# Reshaping a minibinder against an Acinetobacter adhesin-like protein

The starting design is a helical minibinder of 84 residues that lies across the strands of its target, a surface-adhesin protein E-like domain-containing protein from Acinetobacter.

Target sequence: MKGIILISSLLISNLCFGTDWVEVQNKEGNSVQVDMDSVQSISNQKKLAWMRAMKNEDGDLIKSTMHVEVDCSKKTFKNKELIIKTNEEVVFQNSKMNNKTYNPKPDSGAWLILKTLCT

Starting binder: QISFEDESFQNFKKELIKSYRELKKEIRKAVREAKKKGASREEQLKIAKELLKAFNKLLKKKMSKFFPQISPTVVEKVLAEEDE

A model of the two together, with the target as the first chain:
Amino acid sequence: MKGIILISSLLISNLCFGTDWVEVQNKEGNSVQVDMDSVQSISNQKKLAWMRAMKNEDGDLIKSTMHVEVDCSKKTFKNKELIIKTNEEVVFQNSKMNNKTYNPKPDSGAWLILKTLCT
Amino acid sequence: QISFEDESFQNFKKELIKSYRELKKEIRKAVREAKKKGASREEQLKIAKELLKAFNKLLKKKMSKFFPQISPTVVEKVLAEEDE
């Protein structure tokens, strides 16, 4: 029974990995989404999540996927990893970003993600 | 600072994708020419990696604040396509 459970857990994790994309904004065909299954609380005030911005441009799907850290008390946002794809081909990936923390502008996509994660 | 809504980030993405498409074309062309001359897989790989390095050097010069670097997966992808 334990071995079967472990195998099932691994298969479920692989199939369900990062798969609850909720759209928080769509402006002029630019869709901003957060993966609610990826949300991790790293402290009382801080959360990690995967988000993405997607847009069709000249028949190509441009997808910018980001691993983000939010601080719910300071209302700040920080990008930790960036992946850029065109039609599912990886163009750019940097998994060691150390961007400065910032306060998103009201009603921006980042601000809406912060509200979504911090409610 | 990288904000996905920033105009400078949008311009970065456009230039990066343009360079990626051009790099793929140049790799394909150079690998096909090398194959006609009997180049081995190792020689083809070396040619493609040198092109990637050259394109990334130009990208860094143009957009240094984003530290742009096209993913090396493009080399493996194009070489696999040319083997078919």
């Amino acid at each position: 029974m334990k071995g079967i459970i472990l195998i099932s857990s691994l298969l479920i994790s692989n199939l369900c990995f990062g798969t609850d994309w909720v759209e928080v904004q769509n402006k002029e065909g630019n869709s901003v989404q957060v993966d609610m299954d990826s949300v991790q609380s790293i402290s009382n005030q801080k959360k990690l999540a995967w988000m993405r911005a997607m847009k069709n441009e000249d028949g190509d799907l441009i997808k910018s996927t980001m691993h983000v850290e939010v601080d719910c008390s300071k209302k700040t946002f920080k990008n930790k990893e960036l992946i850029i794809k065109t039609n599912e081909e990886v163009v750019f990936q940097n998994s060691k970003m150390n961007n400065k923390t910032y306060n998103p502008k009201p009603d921006s996509g980042a601000w809406l993600i912060l509200k979504t994660l911090c409610t | 600072q990288i904000s996905f809504e920033d105009e400078s980030f949008q311009n970065f993405k456009k230039e990066l994708i343009k360079s990626y498409r051009e790099l793929k074309k140049e790799i394909r062309k150079a690998v096909r020419e090398a194959k006609k001359k009997g180049a081995s897989r190792e020689e083809q790989l070396k040619i493609a990696k040198e092109l990637l390095k050259a394109f990334n050097k130009l990208l860094k010069k143009k957009m240094s604040k984003f530290f742009p670097q096209i993913s090396p997966t493009v080399v493996e992808k194009v070489l696999a396509e040319e083997d078919e």

The binder's opening loop sets Phe4 among the target's Val32, Met51, Met66, Gly109 and Ala110. Its first helix lays Phe9, Phe12, Leu16, Ile17 and Tyr20 along a largely hydrophobic target surface that includes Ile62, Leu82, Val91 and Phe92. Nearby, the binder's Tyr20, Lys24 and Lys77 converge on the target's acidic Glu89.

All structures and binding effects described here are computed predictions, not laboratory measurements. Each variant is built on and compared with the best design so far, called the template.

## 1. What do Gln1Asp, Glu5Thr and Lys24Met do together?

They produce a large predicted loss. In the opening loop, Asp1 trades packing against target Tyr102 for a hydrogen bond to Asn98, while Thr5 gives up the glutamate's contact with target Ser108 and its hydrogen bond to the Gly109 backbone. In the first helix, uncharged Met24 cannot keep the salt bridge to target Glu89.

The binder also shifts: Tyr20 loses its hydrogen bond to Glu89, and Phe4 leaves the target's Met51 and Met66. The missing polar contacts are a plausible cause, though no single substitution can be blamed.

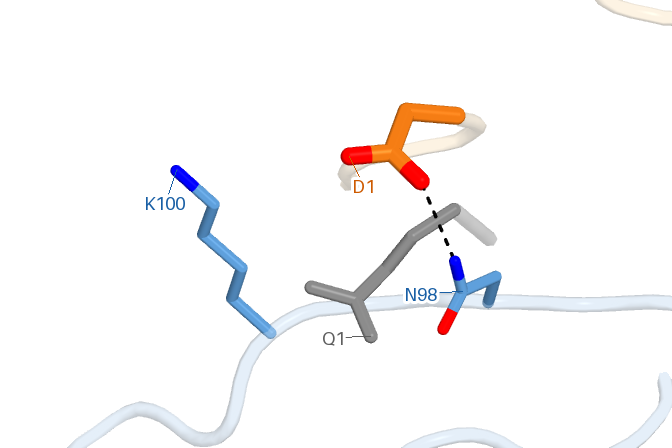
Gln1Asp near target Asn98 and Lys100, with the old binder overlaid on the new pose, the old side chain gray, the new one orange and target residues blue. Each close-up shows one of several predicted models, with close polar atoms joined by dashes; only those that persist from model to model count as bonds in the text.

## 2. How does Tyr20Lys fare?

It is predicted to be severely damaging. From the first helix, tyrosine rests against the target's Thr86 and Val91 and hydrogen-bonds to Glu89. With lysine there, the binder cannot be placed reliably. A positive charge might seem suited to the neighbouring glutamate, but it apparently cannot replace a broad ring with a polar tip.

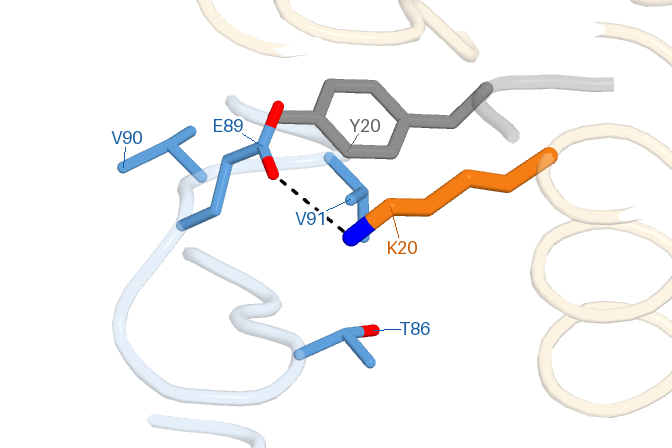
Tyr20Lys beside target Thr86, Glu89, Val90 and Val91.

## 3. What comes of Ser3Glu, Leu16Trp and Lys24Arg?

The trio is predicted to be tolerated, and the template stays. In the loop, Glu3 keeps the contact with target Tyr102, reaches Pro104 and Lys105, and hydrogen-bonds to Ser108 and the Lys105 backbone. In the first helix, Trp16 still covers target Val91 and Phe92, adding a hydrogen bond to the Val91 backbone, and Arg24 preserves the salt bridge to target Glu89.

However, binder Ser71 loses its own backbone bond to Val91, and Tyr20 parts from target Thr86. These changes may cancel out.

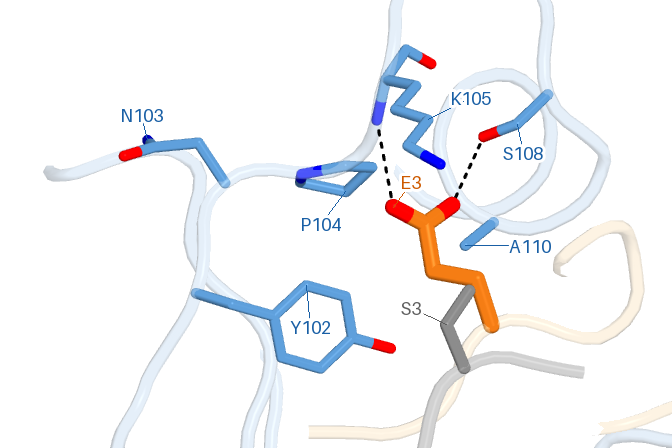
Ser3Glu with target Tyr102, Pro104, Lys105 and Ser108.

## 4. Does Ile2Asn make a difference?

By the score, it makes essentially none, and it is not kept. This loop position exchanges hydrophobic contact with target Met97 for packing against Asn99, and its backbone hydrogen-bonds to target Asn79. With both greasy and polar neighbours, the site seems able to accommodate either kind of side chain.

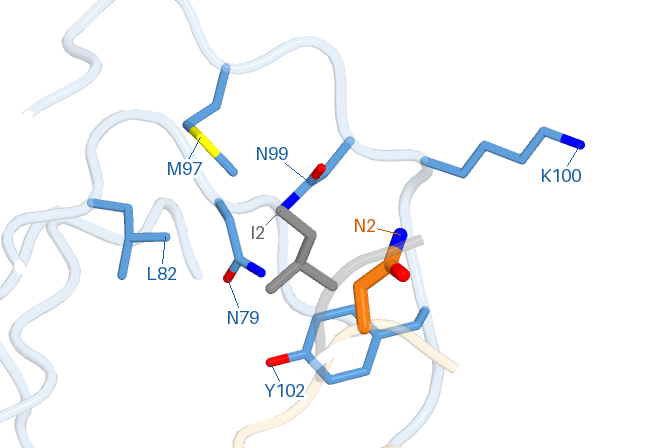
Ile2Asn among target Asn79, Leu82, Met97 and Asn99.

## 5. What about Gln1Asn, Ile2Phe and Gln69Glu?

Predicted affinity stays about level, so the template is unchanged. The larger Phe2 reaches target Met66 as well as Met97, and its backbone bonds to Asn79. Asn1, however, only grazes target Tyr102, where glutamine packs. Binder position 69, in a later loop, remains at the fringe of target Val91 and Phe92.

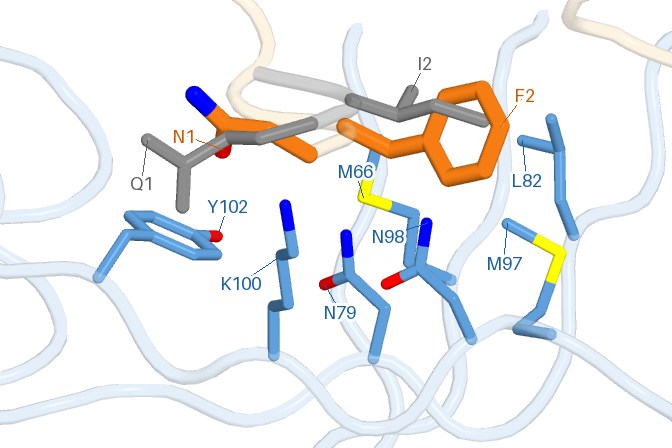
Ile2Phe and Gln1Asn near target Met66, Asn79, Met97 and Tyr102.

## 6. Where do Leu16Val, Tyr20Val and Lys77Glu lead?

The modelled interface deteriorates sharply. Both valines shorten the reach of the first helix: Val16 keeps target Phe92 but loses Val91, while Val20 keeps target Val91 but loses Thr86 and the hydrogen bond to Glu89. In the third helix, Glu77 replaces a salt bridge to that same glutamate with a like charge. Thinner packing and repulsion probably both contribute.

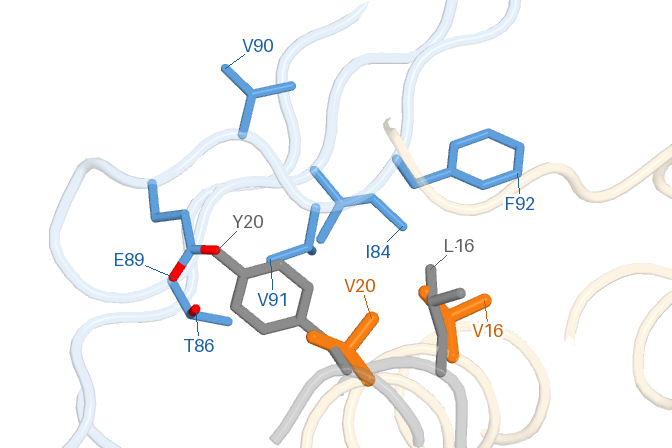
Tyr20Val and Leu16Val facing target Thr86, Glu89, Val91 and Phe92.

## 7. What is the effect of Ser71His?

It is expected to enhance affinity, and this variant becomes the template. Serine, in the loop before the third helix, holds target Val91 through a hydrogen bond between backbones. Histidine keeps that bond and lays its ring against the target's Val90 and Val91. The gain likely comes from adding packing around an existing polar link.

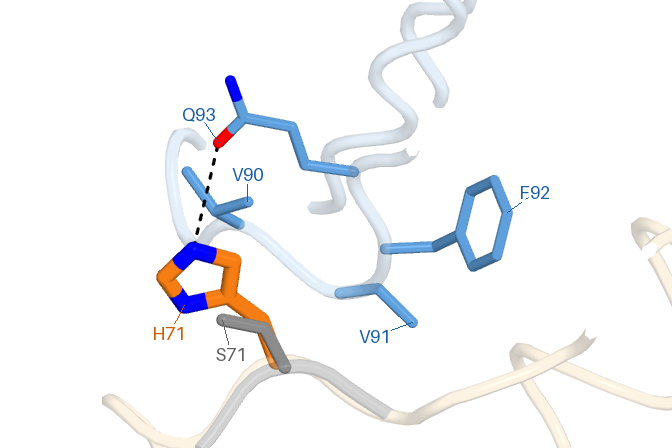
Ser71His alongside target Val90, Val91, Phe92 and Gln93.

## 8. How do Glu5Arg, Phe12Met, Leu16Phe and Phe67Asn combine?

The result is far inferior by the score, and no dependable binding arrangement emerges. In the template, Glu5 hydrogen-bonds to the target's Gly109 backbone, Phe12 covers target Ile84 and Phe92, and Leu16 covers target Val91 and Phe92. The binder's loop residue Phe67 merely brushes Phe92. Reversing the charge at position 5 or reshaping the helix face could each be responsible.

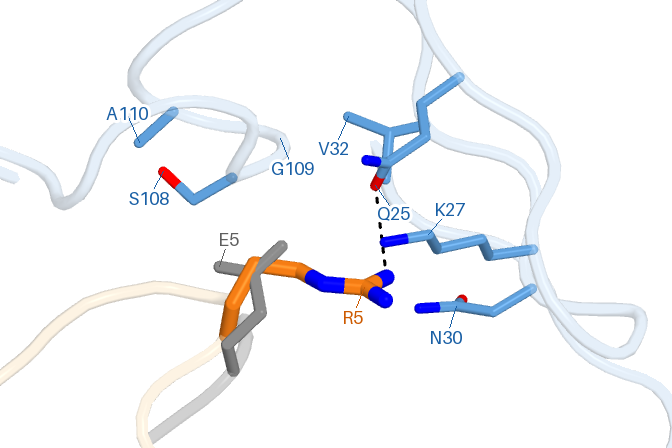
Glu5Arg near target Lys27, Ser108, Gly109 and Ala110.

## 9. Does Ser3Leu change the picture?

It is predicted to be tolerated, with no real gain, and is not carried forward. Leucine leans on target Tyr102 just as serine does, and binder Phe9 picks up target Ile84. Extra hydrophobic bulk seems to offer little at this loop position.

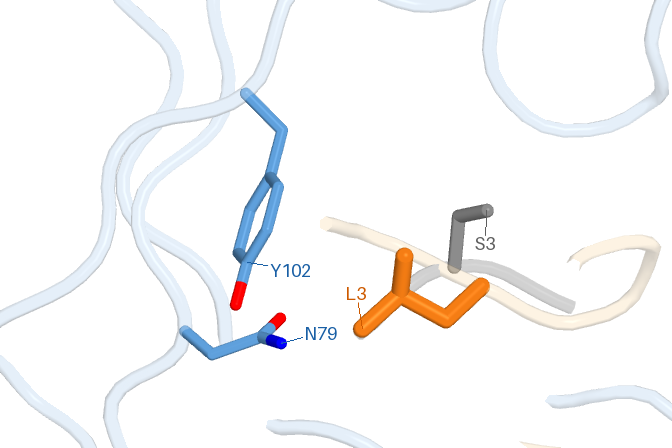
Ser3Leu with target Asn79 and Tyr102.

## 10. What happens with Glu5Lys, Lys13Arg, Lys24Leu and His71Phe?

This set is expected to reduce affinity greatly. The binder's placement becomes too uncertain to read new contacts. In the template, Lys13 of the first helix hydrogen-bonds to target Ser64 and lies against Ile84, and His71 rests on target Val90 and Val91.

Leu24 cannot form the salt bridge to target Glu89, and Lys5 reverses the charge beside target Gly109. Both echo earlier losses, but the substitutions at 13 and 71 may matter too.

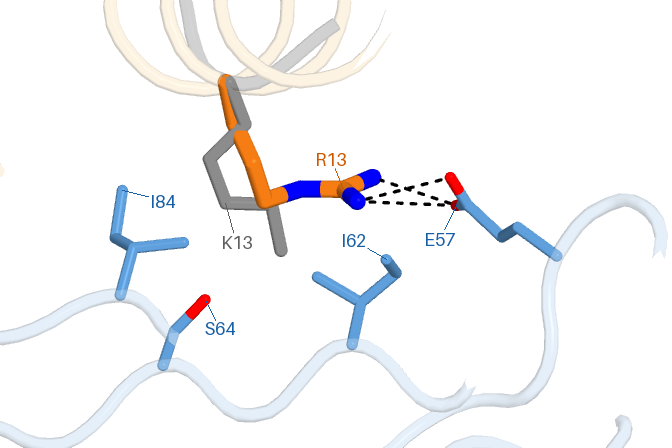
Lys13Arg among target Glu57, Ile62, Ser64 and Ile84.

## 11. How do Gln1Asn, Lys53Glu and Thr73Ser fare?

They bring a predicted gain, and all three enter the template. Gln1 has no stable partner in the preceding template, and Asn1 only skims target Thr101 and Tyr102. Position 53, in the second helix, has no lasting target contact either way, and position 73, in the third, stays marginally in touch with target Val90. The contacts do not explain this result.

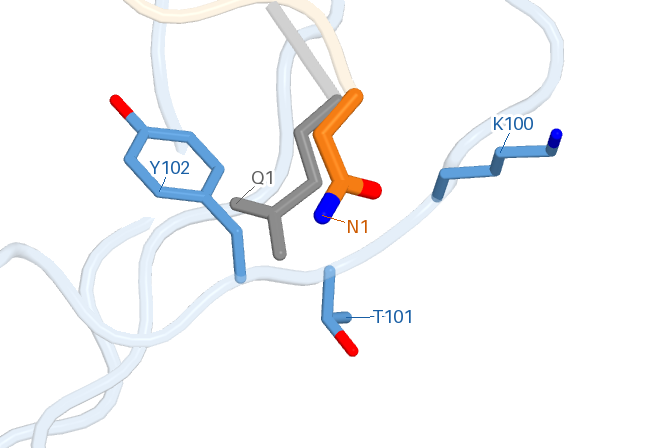
Gln1Asn beside target Lys100, Thr101 and Tyr102.

## 12. What does Asp83Glu do?

The variant is about even with the template by the score and is set aside. Neither acid engages the target from the end of the third helix, so little change is unsurprising. Elsewhere, binder Lys13 loses contact with target Ile62 at no evident cost.

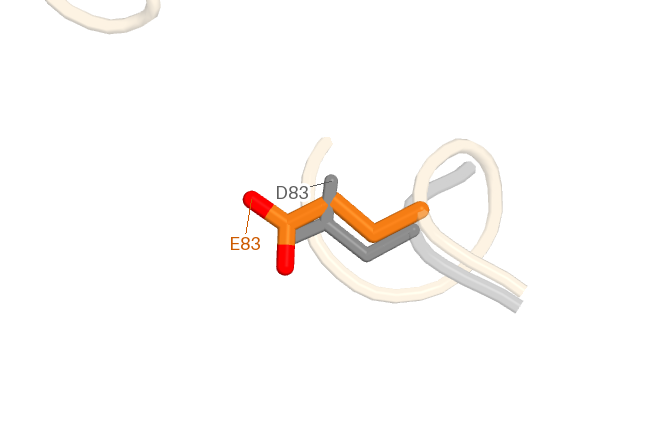
Asp83Glu, with no target residue close enough to draw.

## 13. What follows from Ser3Asn?

There is no appreciable predicted gain or loss, and the template stands. Asparagine retains the loop's packing against target Tyr102. Binder Phe4 exchanges the target's Arg52 and Ser64 for Phe77 and Ala110, and binder Phe9 also leaves Ser64. The opening loop may have several similarly good ways to settle.

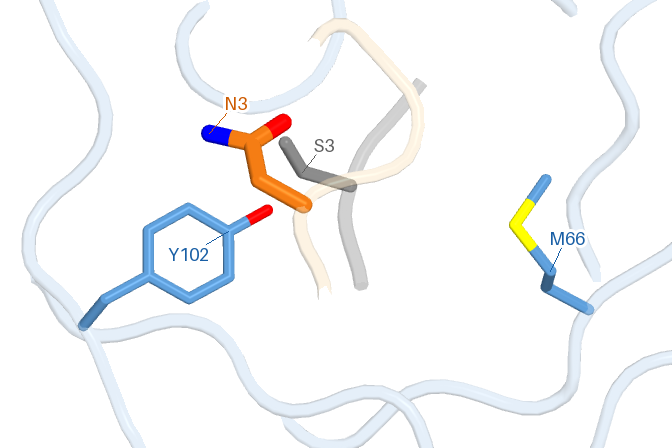
Ser3Asn with target Met66 and Tyr102.

## 14. How does Ile2Phe behave alone?

Expected affinity is about the same, so the variant is not adopted. In this template, isoleucine already touches target Met66 and Met97. Phenylalanine adds target Leu82, and its backbone bonds to Asn79 and Tyr102, while binder Ile17 loses target Ile84. More contacts at one position need not mean a better design.

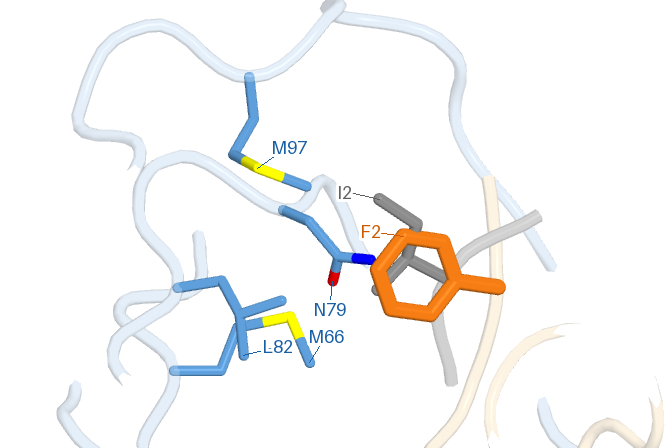
Ile2Phe among target Met66, Asn79, Leu82 and Met97.

## 15. What if Ile2Phe, Ser3Asn, Phe12Trp and Gln69Glu come together?

The modelled interface improves, making this the new template. Phe2 extends beyond target Met66 and Met97 to Asn79, Leu82 and Asn99, and Asn3 adds a hydrogen bond to its packing on target Tyr102. In the first helix, Trp12 keeps target Ile84 and Phe92 and also spans to Leu82. Glu69 stays peripheral, Phe4 resettles, and Glu5 gains a bond to the target's Ala110 backbone.

Tryptophan's broader cover of the hydrophobic strands is a tempting explanation, since the other substitutions appear earlier in neutral variants. It is never tested alone, though, so the credit belongs to the combination.

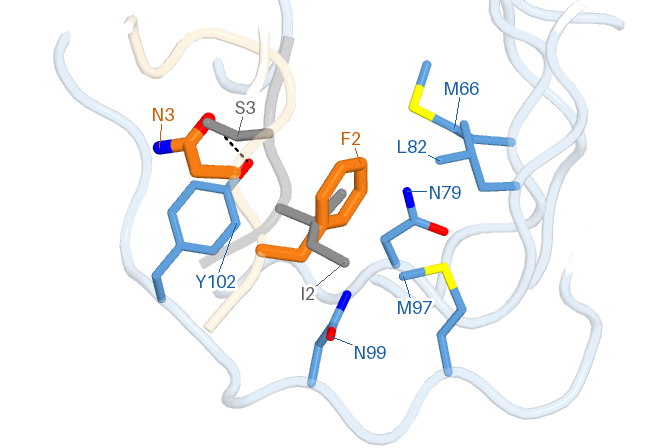
Ile2Phe and Ser3Asn near target Met66, Asn79, Leu82, Met97, Asn99 and Tyr102.

## 16. Do Asn3Tyr, Lys14His and Arg21His shift the balance?

They are predicted to be tolerated without benefit, and the template stays. In the loop, Tyr3 packs against target Tyr102 but loses the hydrogen bond. In the first helix, His14 hardly reaches target Glu57, like the lysine before it, and His21 turns the salt bridge with target Asp60 into a hydrogen bond. Keeping a polar partner there may be enough.

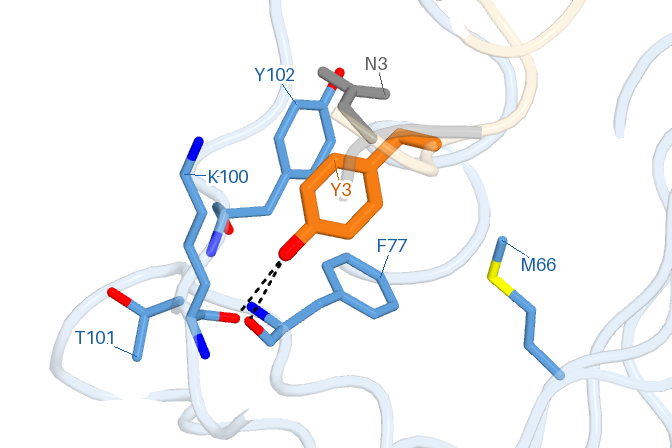
Asn3Tyr with target Met66, Phe77, Lys100 and Tyr102.

## The resulting design

Variant 15 is the best overall, far superior to the start by the score and with a confidently predicted interface. It carries Gln1Asn, Ile2Phe, Ser3Asn, Phe12Trp, Lys53Glu, Gln69Glu, Ser71His and Thr73Ser.

Final binder: NFNFEDESFQNWKKELIKSYRELKKEIRKAVREAKKKGASREEQLKIAKELLEAFNKLLKKKMSKFFPEIHPSVVEKVLAEEDE

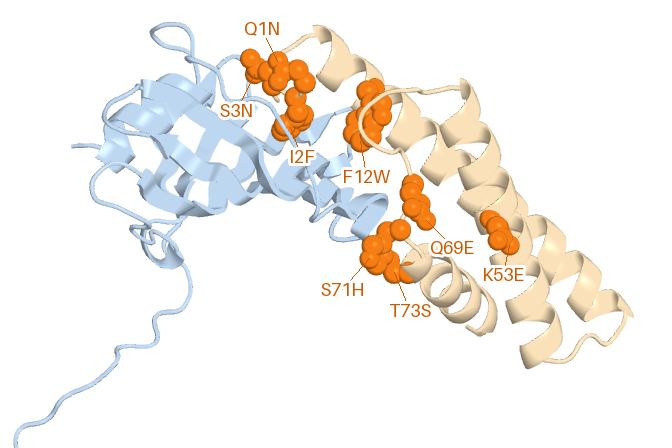
The whole final complex, with the target pale blue, the binder pale orange and side chains that differ from the start as orange spheres.

## What this target wants from a binder

The predictions favor substantial hydrophobic side chains over the target's strands. Binder Phe4 sits by target Met51, Met66 and Phe77, while binder Phe9, Trp12, Leu16 and Ile17 cover target Ile62, Leu82, Ile84, Val91 and Phe92. Single substitutions give the clearest evidence at binder positions 20 and 71, where tyrosine and histidine each combine ring packing with a hydrogen bond, the latter through its backbone.

They also favor positive residues at binder positions 24 and 77, facing target Glu89, and glutamate at position 5, facing the target's Gly109 and Ala110 backbone. Binder Lys13 and Arg21 supply polar partners for target Ser64 and Asp60. Positions 2 and 3 are more forgiving, accepting both polar and hydrophobic residues.

The predictions argue against lysine at position 20. They also disfavor replacing Glu5, shrinking positions 16 and 20 to valine, and removing or reversing the positive charges around target Glu89, although those warnings come only from variants with several substitutions.